# Residue replacements in a minibinder against FlgC

The target is the bacterial flagellar basal-body rod protein FlgC.

Target sequence: MGFLDGMDISASGLTAQRLRMDVISDNIANIDTTRTESGDPYKRKYVVLQERPNNFSDILGSSLLSKTAGGVVVSEIGEDASQGELVYDPSNPDANQDGYVEMPNVDITQEMVDMISAYRSYEANVTSFNAYKEMAVKTLEIGK

Starting binder sequence: GIKRIMFKLDDGTILVLNFPDDDDDDDLEEGMIVIDVNTDDEDEIRDKIAKAVKGKTVISMRIEEDD

All structures and outcomes described here are computed predictions and have not been tested by experiment.

## The binder's helix and the chain ends

The first mutant is G1L/F7L/E42R/R46M. In the starting binder, our initial baseline, Gly1 grazes target Glu123, and Phe7 on the first strand rests against target Ile28 and Met112. On the binder's helix, Glu42 forms a salt bridge with target Arg120, while Arg46 hydrogen-bonds to target Gln110 and touches Val113.

The binder with these replacements is predicted to underperform the baseline by a wide margin. No reliable bound arrangement emerges. Repulsion between the new Arg42 and target Arg120 is plausible, but cannot be separated from the other changes.

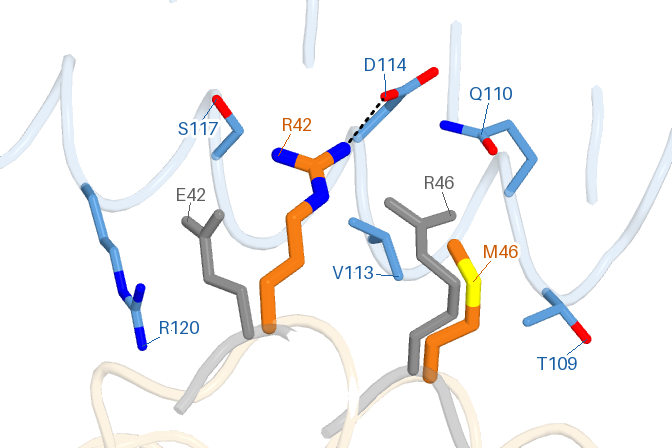
R46M and E42R near target Gln110, Val113 and Arg120, with old side chains gray, new ones orange and target residues blue. In every panel, a dashed line is a polar contact in that particular model; the text goes by what most predictions agree on, which may be fewer bonds.

The mutant L15R/V37L/E42D/A50R alters binder Leu15, which lies against target Met112, and Val37, a loop residue that touches target Ile116 and makes a backbone hydrogen bond to Arg120. It also shortens the salt-bridging Glu42 and enlarges Ala50, which skims target Thr109.

In the prediction, this set appears highly detrimental to binding. The binder cannot be placed with confidence, possibly because Arg15 brings a charge onto a nonpolar surface.

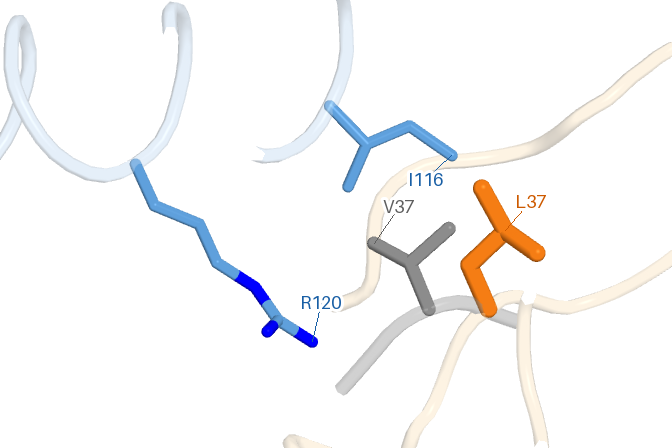
V37L beside target Ile116 and Arg120.

Next comes F19H/I49V. Binder Phe19, in a loop, covers target Ile116 and Tyr119, and binder Ile49, on the helix, meets target Thr109 and Met112.

When this pair is introduced, the modelled complex is much weaker. Its geometry is uncertain, but both replacements reduce hydrophobic surface, which may leave too little to bury against FlgC.

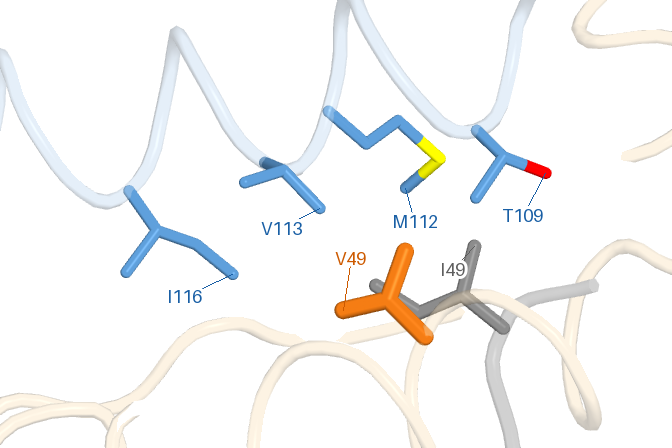
I49V among target Thr109, Met112, Val113 and Ile116.

I2M/E65Y changes both ends of the binder. Ile2 contacts target Met21 and Tyr119, with a backbone hydrogen bond to the latter, and Glu65 on the fourth strand pairs with target Arg18.

The binder with I2M/E65Y is predicted to outbind the baseline and takes its place. Met2 keeps the interactions with target Tyr119 but leaves Met21, and Tyr65 only brushes target Arg18. Elsewhere, binder Thr39 gains a backbone hydrogen bond to target Arg120, and binder Glu42 now rests on target Val113. The salt bridge to Arg18 seems dispensable, although the local contacts do not explain the gain.

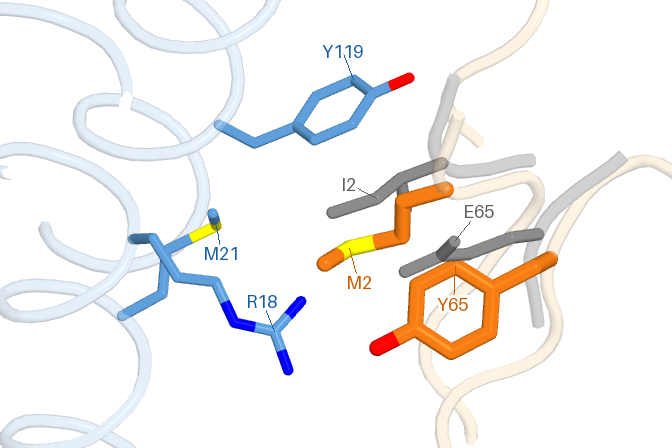
I2M and E65Y with target Arg18, Met21 and Tyr119.

## The surface around target Met112 and Ile116

Both replacements in R46S/V53W fall on the binder's helix, where Arg46 reaches target Gln110 and Val113, and Val53 fits against target Ile108 and Met112.

R46S/V53W appears severely detrimental to predicted binding. There is no dependable model of the contacts. Serine is probably too short to do the arginine's work, and tryptophan may be too large for the valine's space.

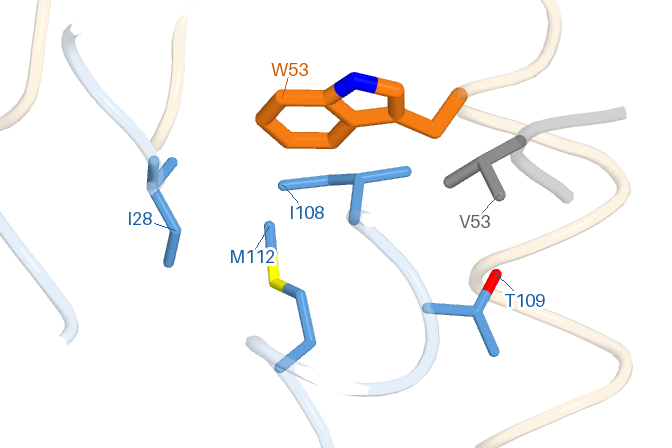
V53W near target Ile28, Ile108, Thr109 and Met112.

F7Y/E42D adds a hydroxyl to the binder ring that lies on target Ile28 and Met112, and shortens the acidic side chain now touching target Val113.

When F7Y/E42D is introduced, the computed binding is about the same, so the baseline stands. Tyr7 preserves the ring's contacts. Asp42 forms a salt bridge with target Arg120, while binder Thr39 loses its hydrogen bond to that arginine, an exchange that may roughly balance.

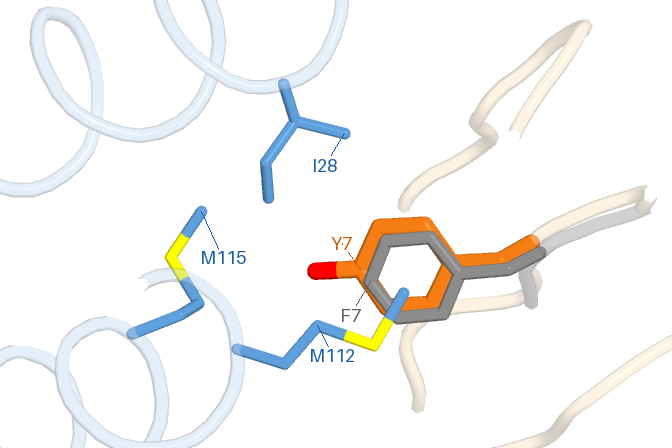
F7Y against target Ile28, Met112 and Met115.

In I49V/T57I, binder Ile49, which contacts target Thr109 and Met112, is trimmed by one carbon. Binder Thr57, a loop residue hydrogen-bonded to target Asp32, becomes nonpolar.

The binder with I49V/T57I is expected to fall far short of the baseline. Val49 reaches the same partners, whereas Ile57 touches target Asp32 without a hydrogen bond. Depriving a carboxylate of its polar partner could be costly, as could a looser fit at position 49, and this mutant cannot distinguish the two.

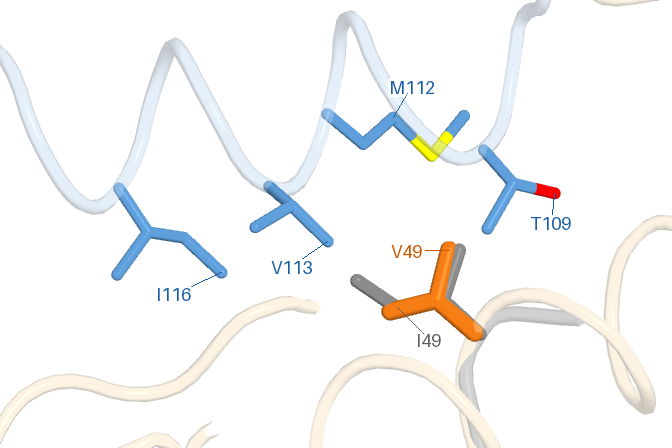
I49V facing target Thr109, Met112, Val113 and Ile116.

F7M/I49W changes two binder residues that share target Met112. Phe7 also touches target Ile28, and Ile49 touches target Thr109.

The pair appears strongly detrimental to modelled binding, and the binder finds no well-defined position. Both new side chains are hydrophobic, which suggests that shape matters too: methionine lacks the flat ring, and tryptophan is much bulkier than isoleucine.

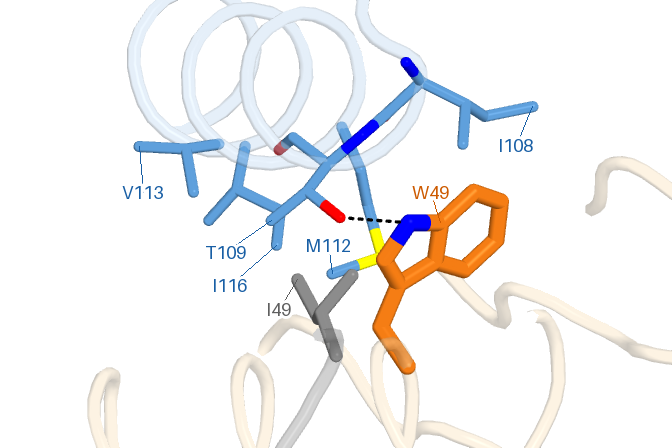
I49W with target Ile108, Thr109, Met112 and Ile116.

The mutant L15I/F19A moves the branch point of binder Leu15, on the second strand beside target Met112, and removes the Phe19 ring from target Ile116 and Tyr119.

With L15I/F19A in place, the predicted complex is far weaker. Ile15 still meets target Met112, but Ala19 loses target Ile116 and scarcely reaches Tyr119. A new backbone hydrogen bond from binder Met2 to target Glu123 and contact between binder Met61 and target Met115 do not compensate. The missing ring is the likelier cause, since alanine cannot cover the same surface.

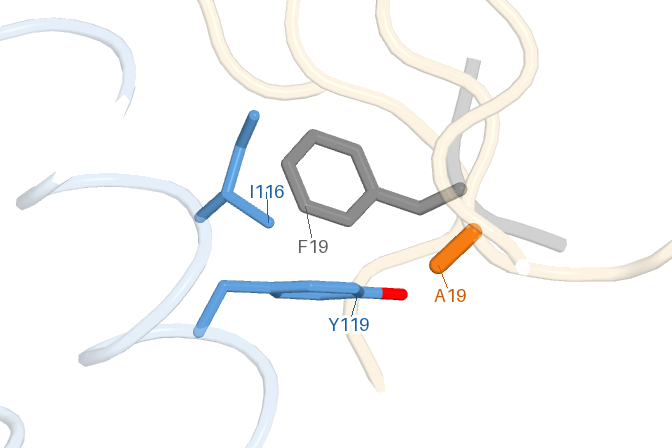
F19A beside target Ile116 and Tyr119.

## The polar borders of the interface

In F7I/R46W/T57R/I63R, the outgoing binder residues are Phe7, on target Ile28 and Met112; Arg46, hydrogen-bonded to target Gln110; Thr57, hydrogen-bonded to target Asp32; and Ile63, on the fourth strand with no lasting target contact.

The binder with this set greatly underperforms the baseline in the prediction. Arg57 and Arg63 form salt bridges with target Asp32 and Asp22, respectively, and Trp46 spreads over target Thr109, Gln110 and Val113. However, the hydrogen bond to Gln110 disappears, Ile7 misses target Ile28, and binder Glu42 leaves target Val113. Salt bridges at a surface often contribute little because water competes for the charges, and these may be too modest to offset the losses.

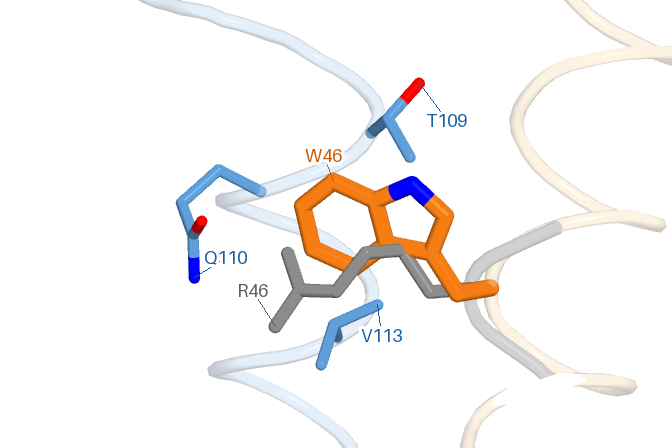
R46W alongside target Thr109, Gln110 and Val113.

I49W/T57K enlarges the binder isoleucine next to target Thr109 and Met112, and puts a positive charge in place of the threonine bonded to target Asp32.

This combination appears very harmful to computed binding. No trustworthy complex is available to show whether Lys57 reaches the aspartate. Both mutants containing Trp49 behave this way, which points to crowding near target Met112, although neither tests it alone.

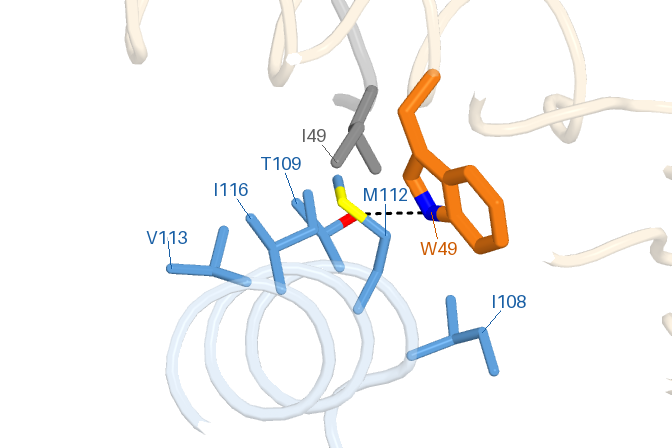
I49W amid target Ile108, Thr109, Met112 and Val113.

F7Y/D23E/E42D/M61Q revisits binder Phe7, on target Ile28 and Met112, and binder Glu42, on target Val113. It also changes Asp23, a loop residue without a steady partner on FlgC, and Met61, which leans on target Ser25 from the fourth strand.

When these replacements are introduced, the predicted complex is tighter, and all four enter the baseline. Gln61 stays against target Ser25 and hydrogen-bonds to its side chain and backbone. Tyr7 retains the ring's contacts, Asp42 pairs with target Arg120, and Glu23 remains unengaged. The backbone hydrogen bonds from binder Met2 and Thr39 to target Tyr119 and Arg120 are lost. Since F7Y/E42D alone changes little, the match between the glutamine's amide and the polar serine is the most plausible explanation, though D23E may contribute.

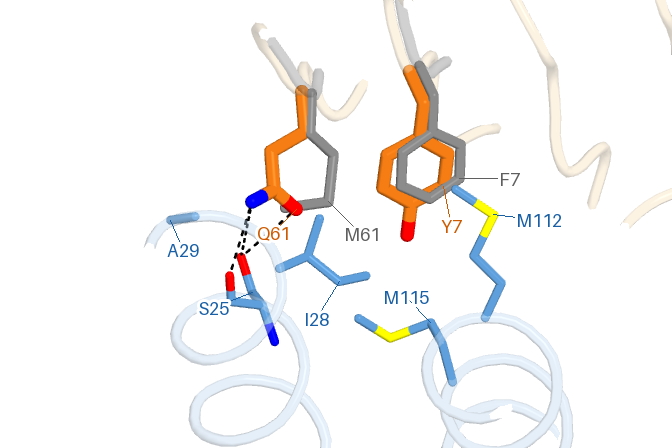
M61Q and F7Y with target Ser25, Ile28, Ala29 and Met112.

## The binder's loops and the patch at target Tyr119

G1S/V37T adds hydroxyl groups at two binder positions. Gly1 has no persistent contact in this baseline, while Val37 touches target Ile116 and makes a backbone hydrogen bond to Arg120.

The binder with G1S/V37T is predicted to outbind the baseline and is carried forward. Thr37, similar in shape to valine, keeps the same interactions. Ser1 lightly contacts target Tyr119 and Glu123, and binder Met2 recovers its backbone hydrogen bond to Tyr119. A better-seated amino terminus may be responsible, but neither replacement is tested separately.

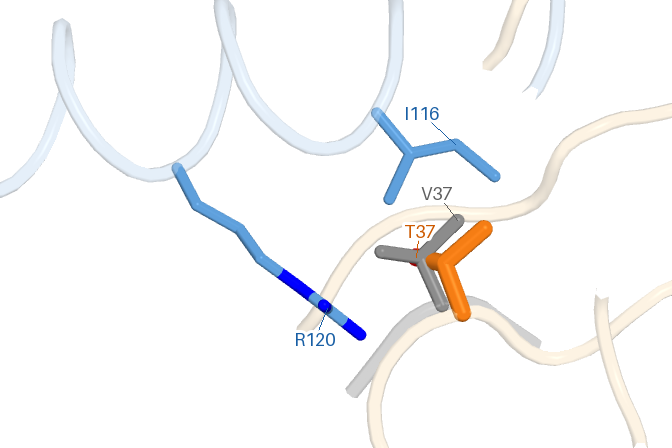
V37T next to target Ile116 and Arg120.

D21P/D41S removes two negative charges from the binder's loops. Neither aspartate makes sustained contact with FlgC.

D21P/D41S appears inconsequential for predicted binding and is not retained. Pro21 and Ser41 also stay off the target, which probably explains why changes in charge and backbone freedom matter so little here.

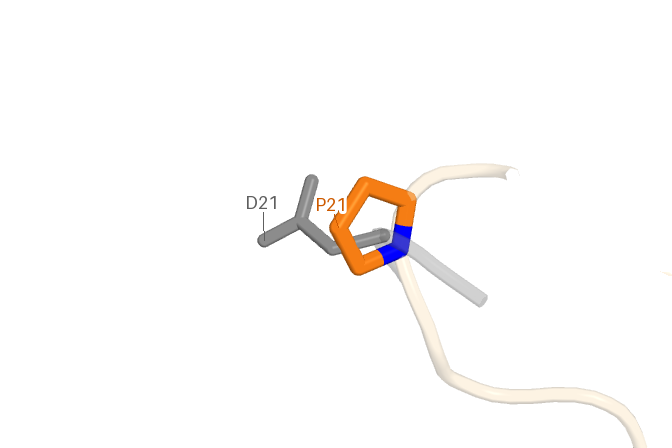
D21P in the binder, with no target residue near enough to draw.

M2A/F19V shrinks two binder side chains at target Tyr119. Met2 rests against it and supplies a backbone hydrogen bond, and Phe19 spans it and target Ile116.

When M2A/F19V is introduced, the modelled complex is weaker. Ala2 keeps its interactions with target Tyr119, and both it and Ser1 gain hydrogen bonds to target Glu123. Binder Ile5 and Ile63 also pick up target Tyr119 and Met115, respectively. Val19, however, loses steady contact altogether. Together with the histidine and alanine mutants, this suggests that position 19 needs a large nonpolar side chain.

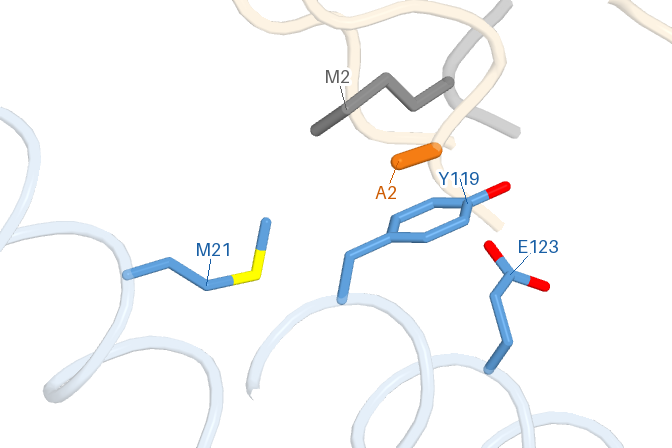
M2A near target Met21, Tyr119 and Glu123.

## From target Met112 to the Asp32 loop

I49N/T57Y puts a polar amide where binder Ile49 meets target Thr109 and Met112, and an aromatic ring where binder Thr57 bonds to target Asp32.

The binder with I49N/T57Y is computed to underperform the baseline heavily. Its placement is unresolved, but asparagine would probably find few hydrogen-bond partners against a methionine, and tyrosine holds its hydroxyl much farther out than threonine does.

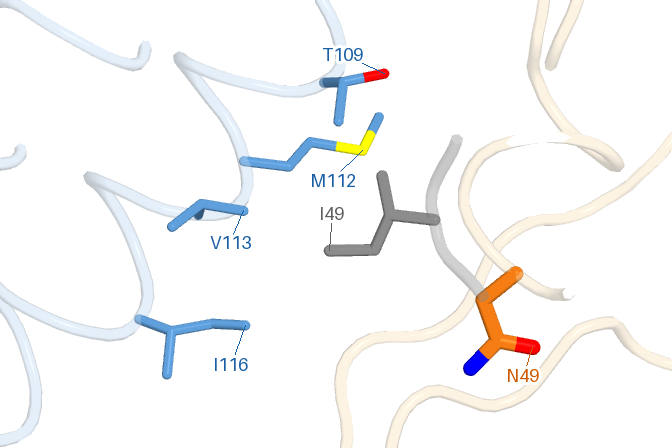
I49N laid onto the baseline's pose, with target Thr109, Met112, Val113 and Ile116.

Y7H/L17F alters the binder's first and second strands, where Tyr7 contacts target Ile28 and Met112, and Leu17 contacts target Ile116.

The pair appears deeply detrimental to predicted binding. His7 keeps target Met112 but loses Ile28, while Phe17 touches both Met112 and Ile116. Binder Met2, Ile49 and Thr57 gain contacts with target Met21, Val113 and Ile31, respectively. Yet binder Val58 leaves target Ile108, and binder Thr57 and Gln61 lose their hydrogen bonds to target Asp32 and the Ser25 backbone. Such scattered effects suggest that the altered central packing shifts the whole binder.

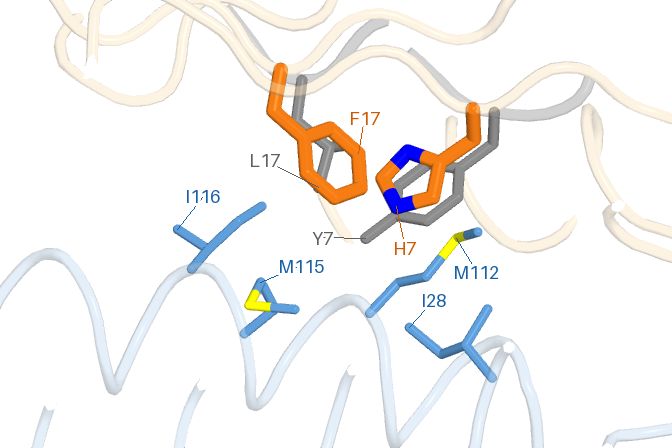
Y7H and L17F with target Ile28, Met112, Met115 and Ile116.

## The interface as a whole

The best design overall is the baseline established by G1S/V37T. It carries G1S/I2M/F7Y/D23E/V37T/E42D/M61Q/E65Y, has a confidently modelled interface, and is predicted to bind far better than the starting design.

Final binder sequence: SMKRIMYKLDDGTILVLNFPDDEDDDDLEEGMIVIDTNTDDDDEIRDKIAKAVKGKTVISQRIEYDD

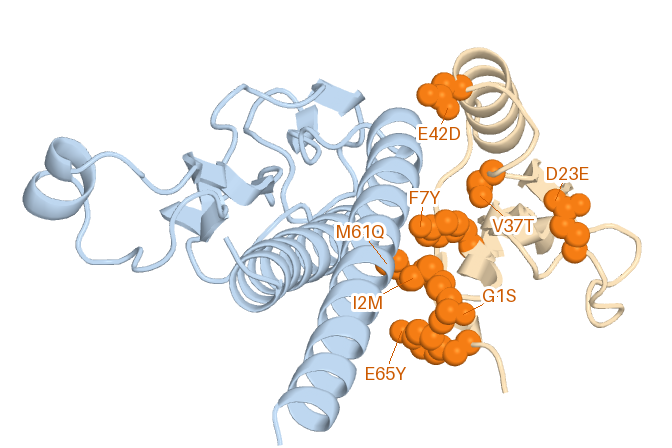
The final complex, with FlgC pale blue, the binder pale orange and side chains that differ from the start as orange spheres.

The predictions favor a closely fitted hydrophobic center. Binder Leu15, Ile49 and Val53 surround target Met112, binder Leu17 covers target Ile116, and binder Ile5 and Val58 extend the patch to target Met115, Ile28 and Ile108. Phenylalanine or tyrosine at binder position 7 spans target Ile28 and Met112, and phenylalanine at position 19 spans target Ile116 and Tyr119.

Around this center they favor matched polar groups: binder Gln61 for target Ser25, Thr57 for target Asp32, Arg46 for target Gln110, and an acidic residue at position 42 for target Arg120. Binder positions 2 and 37 make backbone hydrogen bonds to target Tyr119 and Arg120 and accept some side-chain variation.

Because every mutant combines replacements, the cautions for individual positions are inferences. The predictions disfavor smaller side chains at binder positions 7 and 19, tryptophan at 49 or 53, charged or polar groups at 15 or 49, and replacing Arg46 or Thr57. Above all, they favor adding hydrogen bonds at the rim while leaving the fit of the hydrophobic center intact.